# Supplementary Note: Stepwise mutation of a minibinder against a DUF1841 family protein

The target was a DUF1841 family protein from Betaproteobacteria.

Target sequence: MKEYNPESAPEPESWLELDEQERLLLVERYHRLERIKLPNLTMHALFHTIVENQIASNLEPVVGAVERLMKEGLSRHDAVHAVGSVVAEHLFELLKNKPDDDAATTQARYNAAVERLNATSWRGGQR

Starting binder sequence: DEEEEEEEFFEKVAPKAKELLKKYKKEAKEAKKSGDKKAYEAANNFVKALSLVTRFLSSDNFEDFLEEIKAFKS

A model of the two together, with the target as the first chain:
Amino acid sequence: MKEYNPESAPEPESWLELDEQERLLLVERYHRLERIKLPNLTMHALFHTIVENQIASNLEPVVGAVERLMKEGLSRHDAVHAVGSVVAEHLFELLKNKPDDDAATTQARYNAAVERLNATSWRGGQR
Amino acid sequence: DEEEEEEEFFEKVAPKAKELLKKYKKEAKEAKKSGDKKAYEAANNFVKALSLVTRFLSSDNFEDFLEEIKAFKS
């Protein structure tokens, strides 16, 4: 895989064969070539990559959420960003609070947040 | 000085992130051994995410990490 475009789902096996650094660089390259202005390109690409890894690994709540958000009118790129906001929030909570919950409980909380995403409130938050 | 406060906060967070990563790796191993596919997927998802974050996060860019979290939400 030589190129990444968030509007086209990467082929899962090809994506997962890449080293994590290569995935990050591909996402960074897309945003740089599209001249998307970001406060921190590397950190943005980090969260973007985490979401794409989950999709390629067939994490069902994420795959379902992206499909649903696109049916509701979001571009795939915006759908990935919507899930990315949940990733960012939940990672911050884990790093700040370090809960005693096991991974399954933490995952269930993440899944519920992803399942609550909808295009209308995402667009309203962006406006 | 804000740089010293941010560095102190990162020094508290980084060991916790490593402990959490170790915990989820153990949970993934246990789930694999017991054949619990849902538990394995859950633990492995966080192992992947935390491994990526801890690999690229540093005291030099921790403020940027926090700002990007806010930027993604808005």

The structures and the effects on binding described here were all computed; none was measured in an experiment.

## 1. E to N at position 19, F to Q at position 46

The first mutant carried two mutations in the binder. E19, on helix 1, formed a salt bridge with the target's K98. F46, on helix 2, packed against the target's L94, T106 and Q107.

Recognition of the target was predicted to be improved over the starting design, so both mutations were carried forward. N19 had no lasting contact with the target, whereas Q46 hydrogen-bonded to the target's H90 and Q107 and still touched T106. A polar side chain probably suited these polar neighbors better than a phenyl ring, although the pair was not separated.

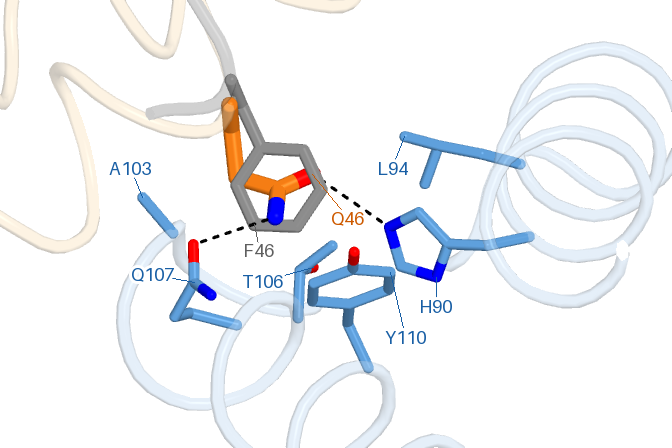
Close-up of F to Q at position 46 of the binder, with the old side chain in gray, the new one in orange and target residues H90, L94, A103, T106, Q107 and Y110 in blue. The close-ups each come from a single predicted structure, whose polar contacts are dashed; the discussion ignores those that don't recur across predictions.

## 2. F to K at position 56, S to Q at position 74

F56, near the end of helix 2, packed against the target's L24, T42 and L46. S74, the binder's last residue, only grazed the target's G125 and Q126.

Taken together, the two mutations appeared binding-neutral in the prediction, and the running best was kept. K56 hydrogen-bonded to the target's Q21 and stayed against L46, while Q74 touched nothing consistently. The new polar contact may have offset the hydrophobic contact that was lost.

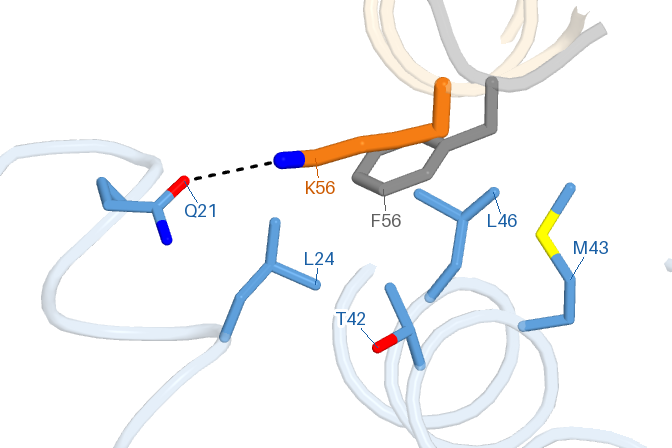
Close-up of F to K at position 56 of the binder, with target residues Q21, L24, T42, M43 and L46.

## 3. A to R at position 49, N to F at position 61

A49, midway along helix 2, packed against the target's L91. N61, in the loop before helix 3, brushed the target's M43.

This mutant was predicted to engage the target less strongly than the running best did, and neither mutation was kept. The contacts alone do not explain the loss: R49 packed on the target's I50 and Y110 and hydrogen-bonded to Q54 and Q107, and F61 packed on M43. One possible cause is the cost of placing a positive charge beside largely nonpolar residues, but F61 could also have contributed.

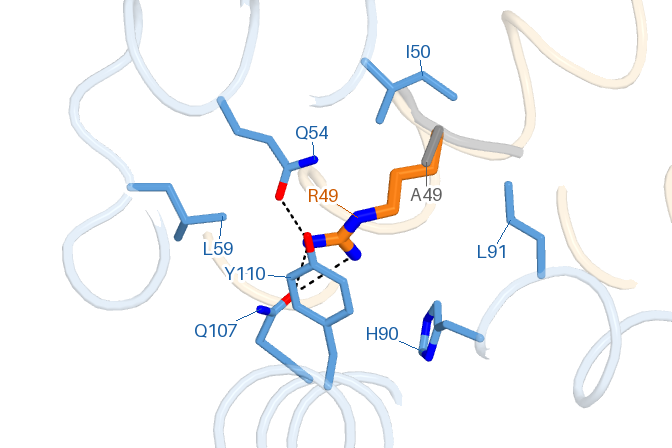
Close-up of A to R at position 49 of the binder, with target residues I50, Q54, L59, H90, L91, Q107 and Y110.

## 4. L to I at position 20, L to K at position 52

L20, on helix 1, packed against the target's L94. L52, on helix 2, lay against the target's E20, L46 and I50.

What this mutant did to predicted binding, relative to the running best, was essentially nothing, and the running best stood. I20 kept the contact with L94. K52 gained a salt bridge with the target's E20 and still packed on L46, T49 and I50. The mixed surroundings, one acid among nonpolar residues, may explain why either side chain was tolerated at position 52.

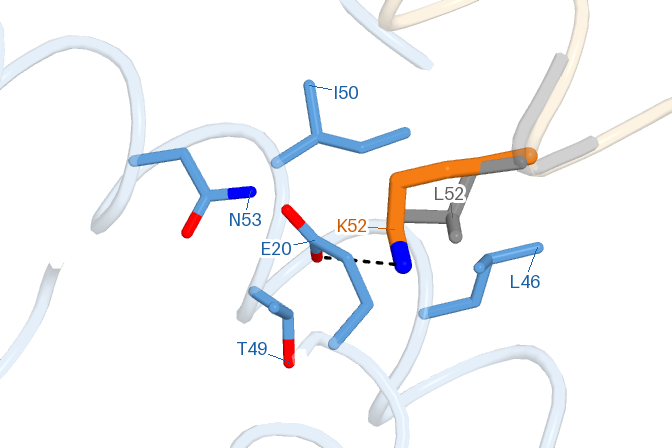
Close-up of L to K at position 52 of the binder, with target residues E20, L46, T49, I50 and N53.

## 5. A to S at position 42

A42, at the start of helix 2, packed against the target's A104 and Q107.

The consequence of this single mutation for complex formation was predicted to be no difference, so A42 was retained. S42 kept its contact with Q107 but lost the one with A104. Alanine and serine are both small, which probably accounts for the similar result.

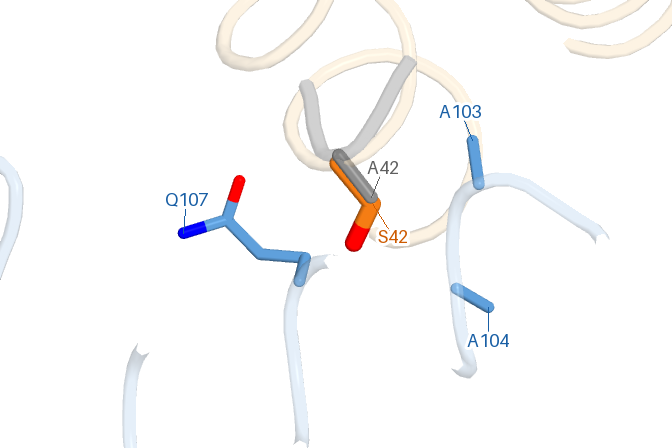
Close-up of A to S at position 42 of the binder, with target residues A103, A104 and Q107.

## 6. F to V at position 9, F to Y at position 65

F9, on helix 1, made only marginal contact with the target's F92. F65, on helix 3, packed against the target's M43, F47 and F92.

Recognition of the target was predicted to equal that of the running best, which was left unchanged. V9 lost its slight contact. Y65 still packed on F47 and F92, added A88, and hydrogen-bonded through its side chain to the backbone of A88 and F92, but it left M43. Tyrosine keeps the aromatic ring, which likely preserved most of what F65 contributed.

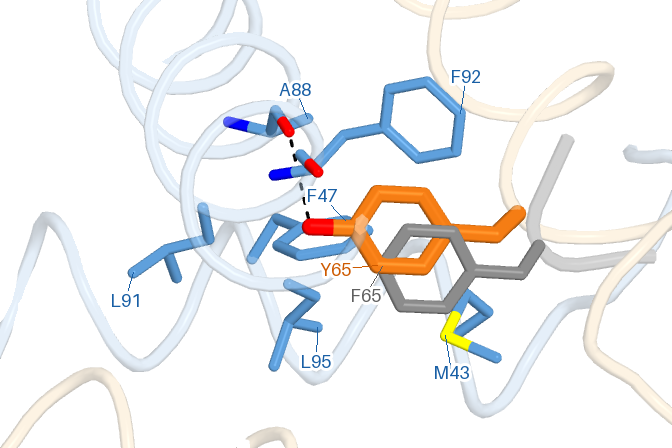
Close-up of F to Y at position 65 of the binder, with target residues M43, F47, A88, L91, F92 and L95.

## 7. Q to H at position 46, L to W at position 50

Q46, introduced in the first mutant, hydrogen-bonded to the target's H90 and Q107 and packed on T106. L50, also on helix 2, packed against the target's L91.

The double mutant was predicted to engage the target as strongly as the running best did, and neither mutation was adopted. H46 preserved both hydrogen bonds, and W50 spread over the target's L91, L94 and L95. Meanwhile, the binder's K23 and Y24 lost hydrogen bonds to the target's backbone at D100 and D101, which may have offset the wider packing.

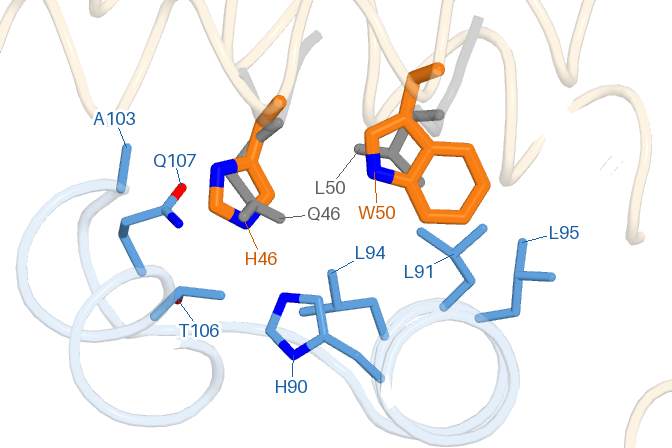
Close-up of Q to H at position 46 and L to W at position 50 of the binder, with target residues H90, L91, L94, L95, A103, T106 and Q107.

## 8. K to W at position 16

K16, on helix 1, packed against the target's K98.

Taken on its own, this mutation appeared binding-neutral in the prediction, and K16 stayed. W16 packed on the target's L95 and K98 and hydrogen-bonded to the backbone of L94, but the binder's K23 lost its hydrogen bond to the backbone of D100. The larger aromatic surface may simply have been balanced by that loss.

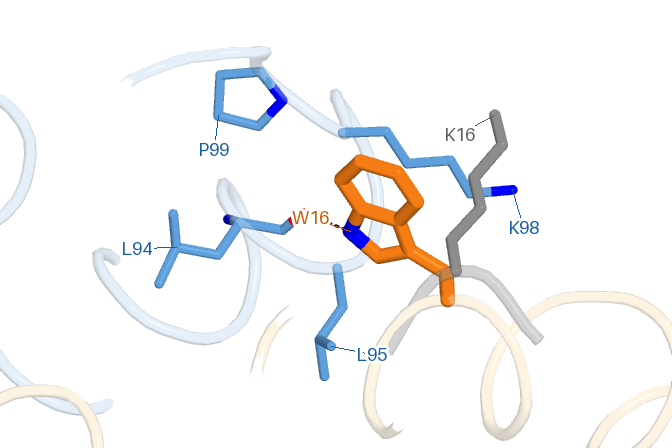
Close-up of K to W at position 16 of the binder, with target residues L94, L95, K98 and P99.

## 9. L to R at position 50, E to K at position 68

L50 packed against the target's L91. E68, on helix 3, packed on the target's M43, H44 and F47 and hydrogen-bonded to H44.

The effect on predicted binding, relative to the running best, was to reduce it, and both mutations were dropped. R50 stayed against L91, but the whole binder shifted on the target, and K68 ended up beside the target's L25. Reversing the charge at position 68 removed the partner of H44, a likely contributor, though R50 cannot be excluded.

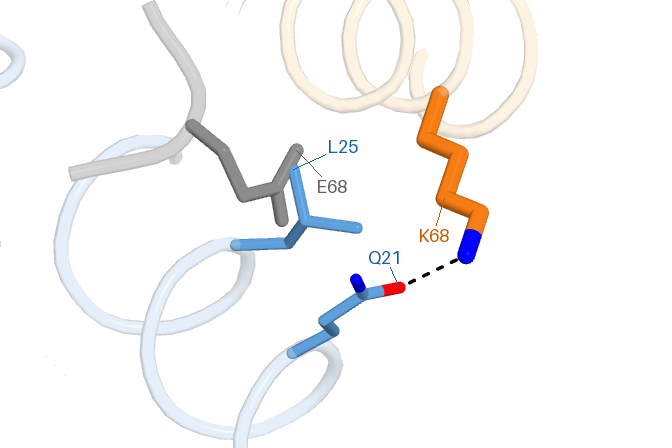
Close-up of E to K at position 68, with the old binder laid onto the new pose and target residues Q21 and L25.

## 10. A to M at position 49

A49 was mutated again, this time alone. In the running best it packed against the target's L91.

The consequence for complex formation was predicted to be a gain, and M49 joined the running best. It reached the target's I50, H90, L91 and Y110. A long, uncharged side chain probably suited this mostly nonpolar patch, filling space that alanine left open without bringing in arginine's charge.

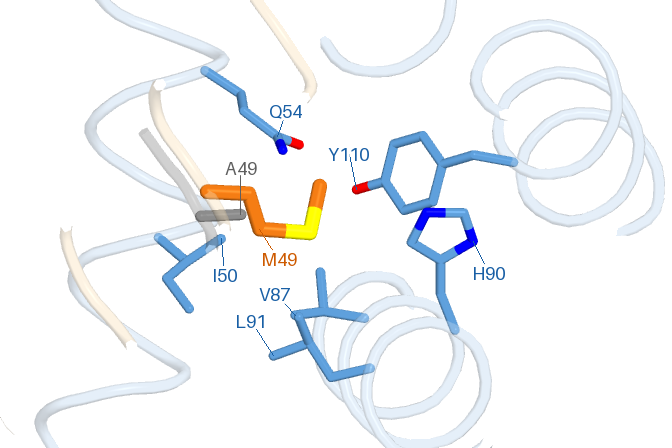
Close-up of A to M at position 49 of the binder, with target residues I50, Q54, V87, H90, L91 and Y110.

## 11. A to L at position 43, F to Y at position 72

A43, on helix 2, skimmed the target's A103. F72, near the end of helix 3, packed against the target's H44, F47, H81, G84 and S85.

Recognition of the target was predicted to be equal to that of the running best, which was retained. L43 packed on A103 and A104. Y72 kept F47, G84 and S85 and gained A88, but gave up H44 and H81. The added and lost contacts may have roughly cancelled.

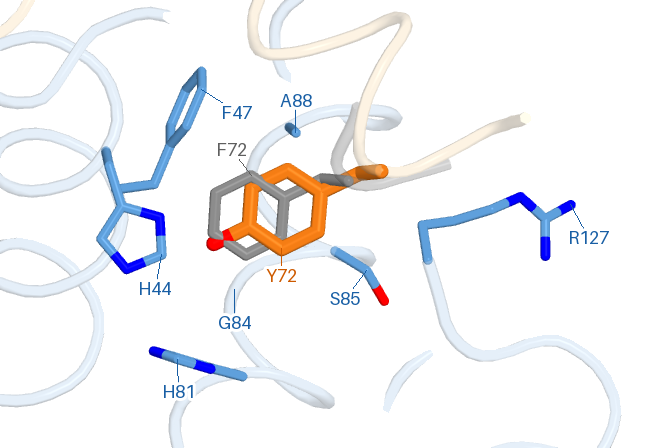
Close-up of F to Y at position 72 of the binder, with target residues H44, F47, H81, G84, S85, A88 and R127.

## 12. Q to T at position 46

Q46 still hydrogen-bonded to the target's H90 and Q107 and packed on T106 and Q107.

Taken on its own, this mutation appeared to disfavor binding in the prediction, so Q46 was kept. T46 made only passing contact with T106 and Q107, and both hydrogen bonds were gone. Threonine is polar but shorter, and was probably unable to reach these partners.

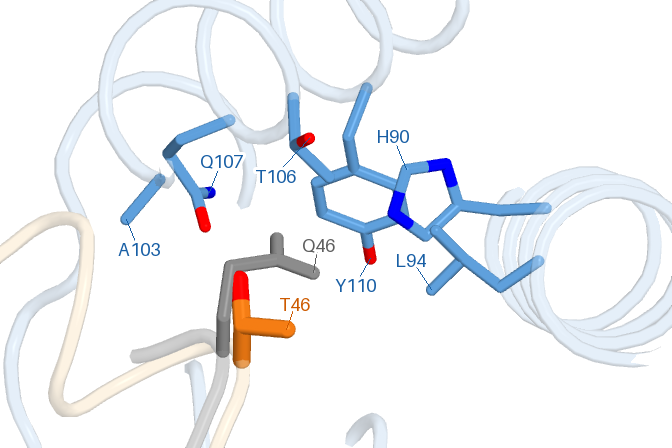
Close-up of Q to T at position 46 of the binder, with target residues H90, L94, A103, T106, Q107 and Y110.

## 13. A to D at position 42, N to Q at position 61

A42 packed against the target's A104 and Q107, and N61 against the target's M43.

This mutant was predicted to engage the target as strongly as the running best did, and the running best did not change. D42 touched the same two residues, while Q61 had only light contact with N40 and M43. Position 42 seemed to tolerate a small charged residue, perhaps because Q107 is polar.

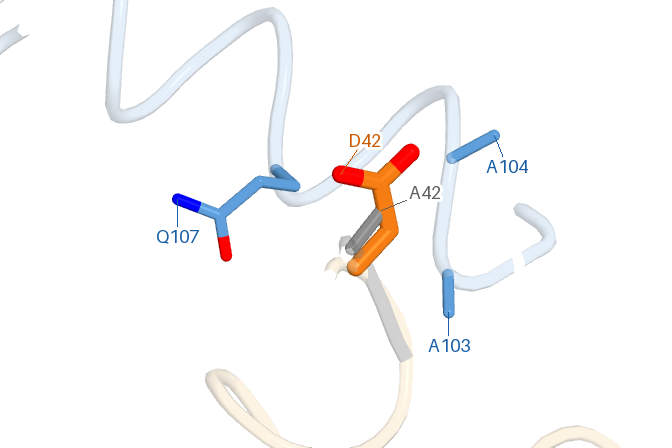
Close-up of A to D at position 42 of the binder, with target residues A103, A104 and Q107.

## 14. R to G at position 55

R55, on helix 2, formed a salt bridge with the target's D19.

What this mutation did to predicted binding, relative to the running best, was essentially nothing, and R55 was retained. G55 has no side chain and touched nothing. The salt bridge apparently contributed little, or its loss was offset by new contacts elsewhere, such as a hydrogen bond from the binder's D64 to the target's N40.

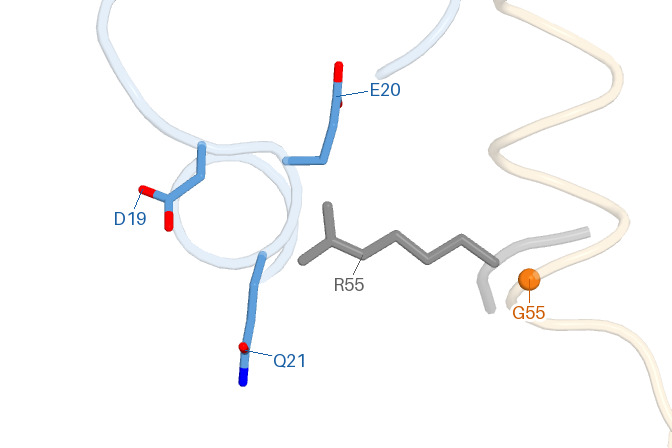
Close-up of R to G at position 55 of the binder, with target residues D19, E20 and Q21.

## 15. L to M at position 52, F to M at position 72

L52 packed against the target's E20, L46, T49 and I50, and F72 against the target's H44, F47, H81, G84 and S85.

The consequence of the pair for complex formation was predicted to be a gain, and both methionines were carried forward. Each touched the same target residues as its predecessor, so direct contacts do not explain the result. Methionine's flexibility may have eased the fit, but the two mutations were not tested apart.

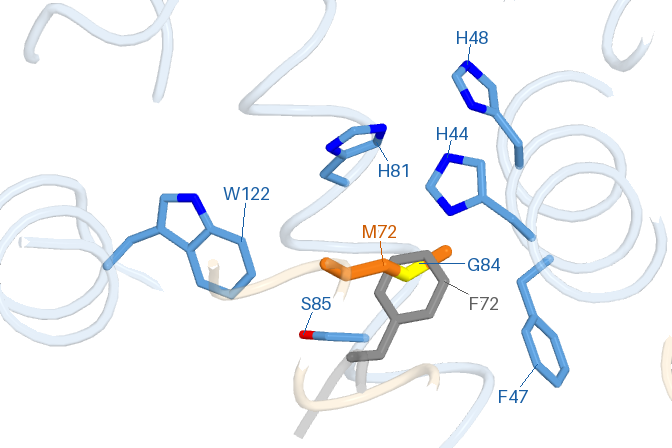
Close-up of F to M at position 72 of the binder, with target residues H44, F47, H48, H81, G84, S85 and W122.

## 16. E to I at position 27, I to E at position 69

E27, on helix 1, packed on the target's D102 and hydrogen-bonded to the backbone of A103. I69, on helix 3, packed against the target's A88 and E89.

The double mutant was predicted to engage the target far less strongly than the running best did, and both mutations were rejected. I27 barely reached A103 and lost the hydrogen bond, while E69 lay against A88 and F92. Losing that bond and placing a negative charge near the target's E89 are both plausible causes, which this mutant cannot separate.

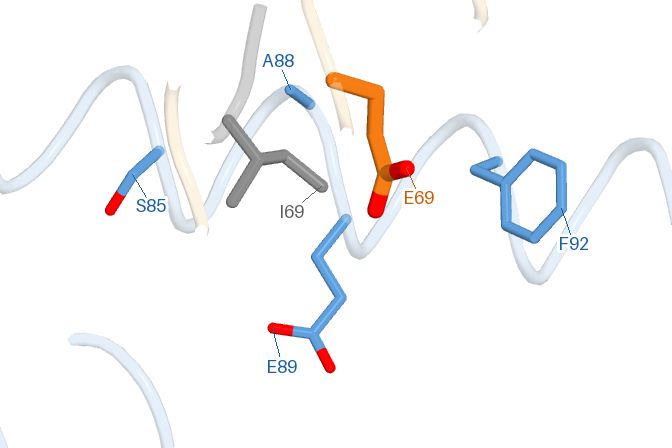
Close-up of I to E at position 69 of the binder, with target residues S85, A88, E89 and F92.

## 17. N to D at position 19, I to A at position 69

N19 had no lasting contact with the target. I69 packed against the target's A88 and E89.

Recognition of the target was predicted to be improved over the running best, and both mutations were kept. D19 also touched nothing consistently. A69 packed on the target's S85 and E89, and its backbone hydrogen-bonded to S85. A smaller side chain may have allowed this closer approach, although D19 changed at the same time.

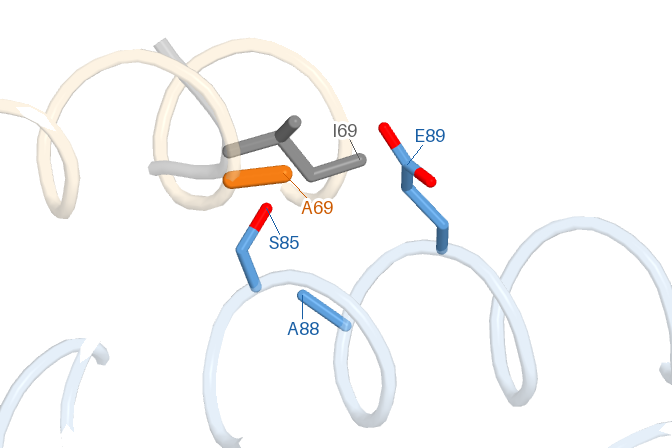
Close-up of I to A at position 69 of the binder, with target residues S85, A88 and E89.

## Final design

The last mutant was the overall best, and its binding was predicted to be far better than that of the starting design. It carried D19, Q46, M49, M52, A69 and M72.

Final binder sequence: DEEEEEEEFFEKVAPKAKDLLKKYKKEAKEAKKSGDKKAYEAANNQVKMLSMVTRFLSSDNFEDFLEEAKAMKS

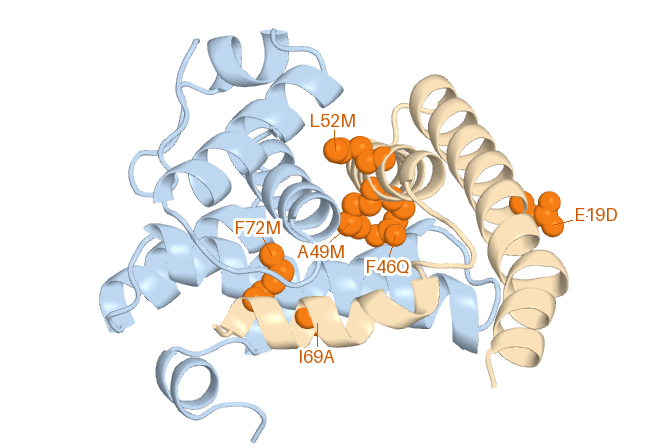
The whole final complex, with the target in pale blue, the binder in pale orange and the side chains that differ from the start shown as orange spheres.

## What this target wants from a binder

The clearest lessons came from helix 2 of the binder. At position 46, the predictions favored a polar side chain long enough to hydrogen-bond to the target's H90 and Q107: glutamine served, histidine was tolerated alongside another mutation, and threonine alone was worse. At position 49, they favored a long, uncharged side chain against I50 and Y110. Methionine alone brought a gain there, whereas arginine, tested with a second mutation, came with a loss.

Position 52 needed a side chain that could lie along the target's L46, T49 and I50. Leucine and lysine appeared equivalent, and methionine was part of a gain shared with position 72. There, near the target's H44, F47 and H81, a large side chain was present in every variant.

On helix 3, the predictions favored a small residue at position 69, beside S85 and E89, and advised against a negative charge, though both results came from paired mutations. Keeping an acid at position 68 for H44, and an aromatic residue at position 65 against F47 and F92, also seemed prudent. On helix 1, K16, K23, Y24 and E27 bonded to the target's backbone between L94 and A103; E27 is best kept, since its replacement accompanied the largest predicted loss.

Positions 42 and 55 tolerated change, so they offer room for other design needs. More contacts did not reliably mean stronger predicted binding; size, charge and polarity had to match the surroundings.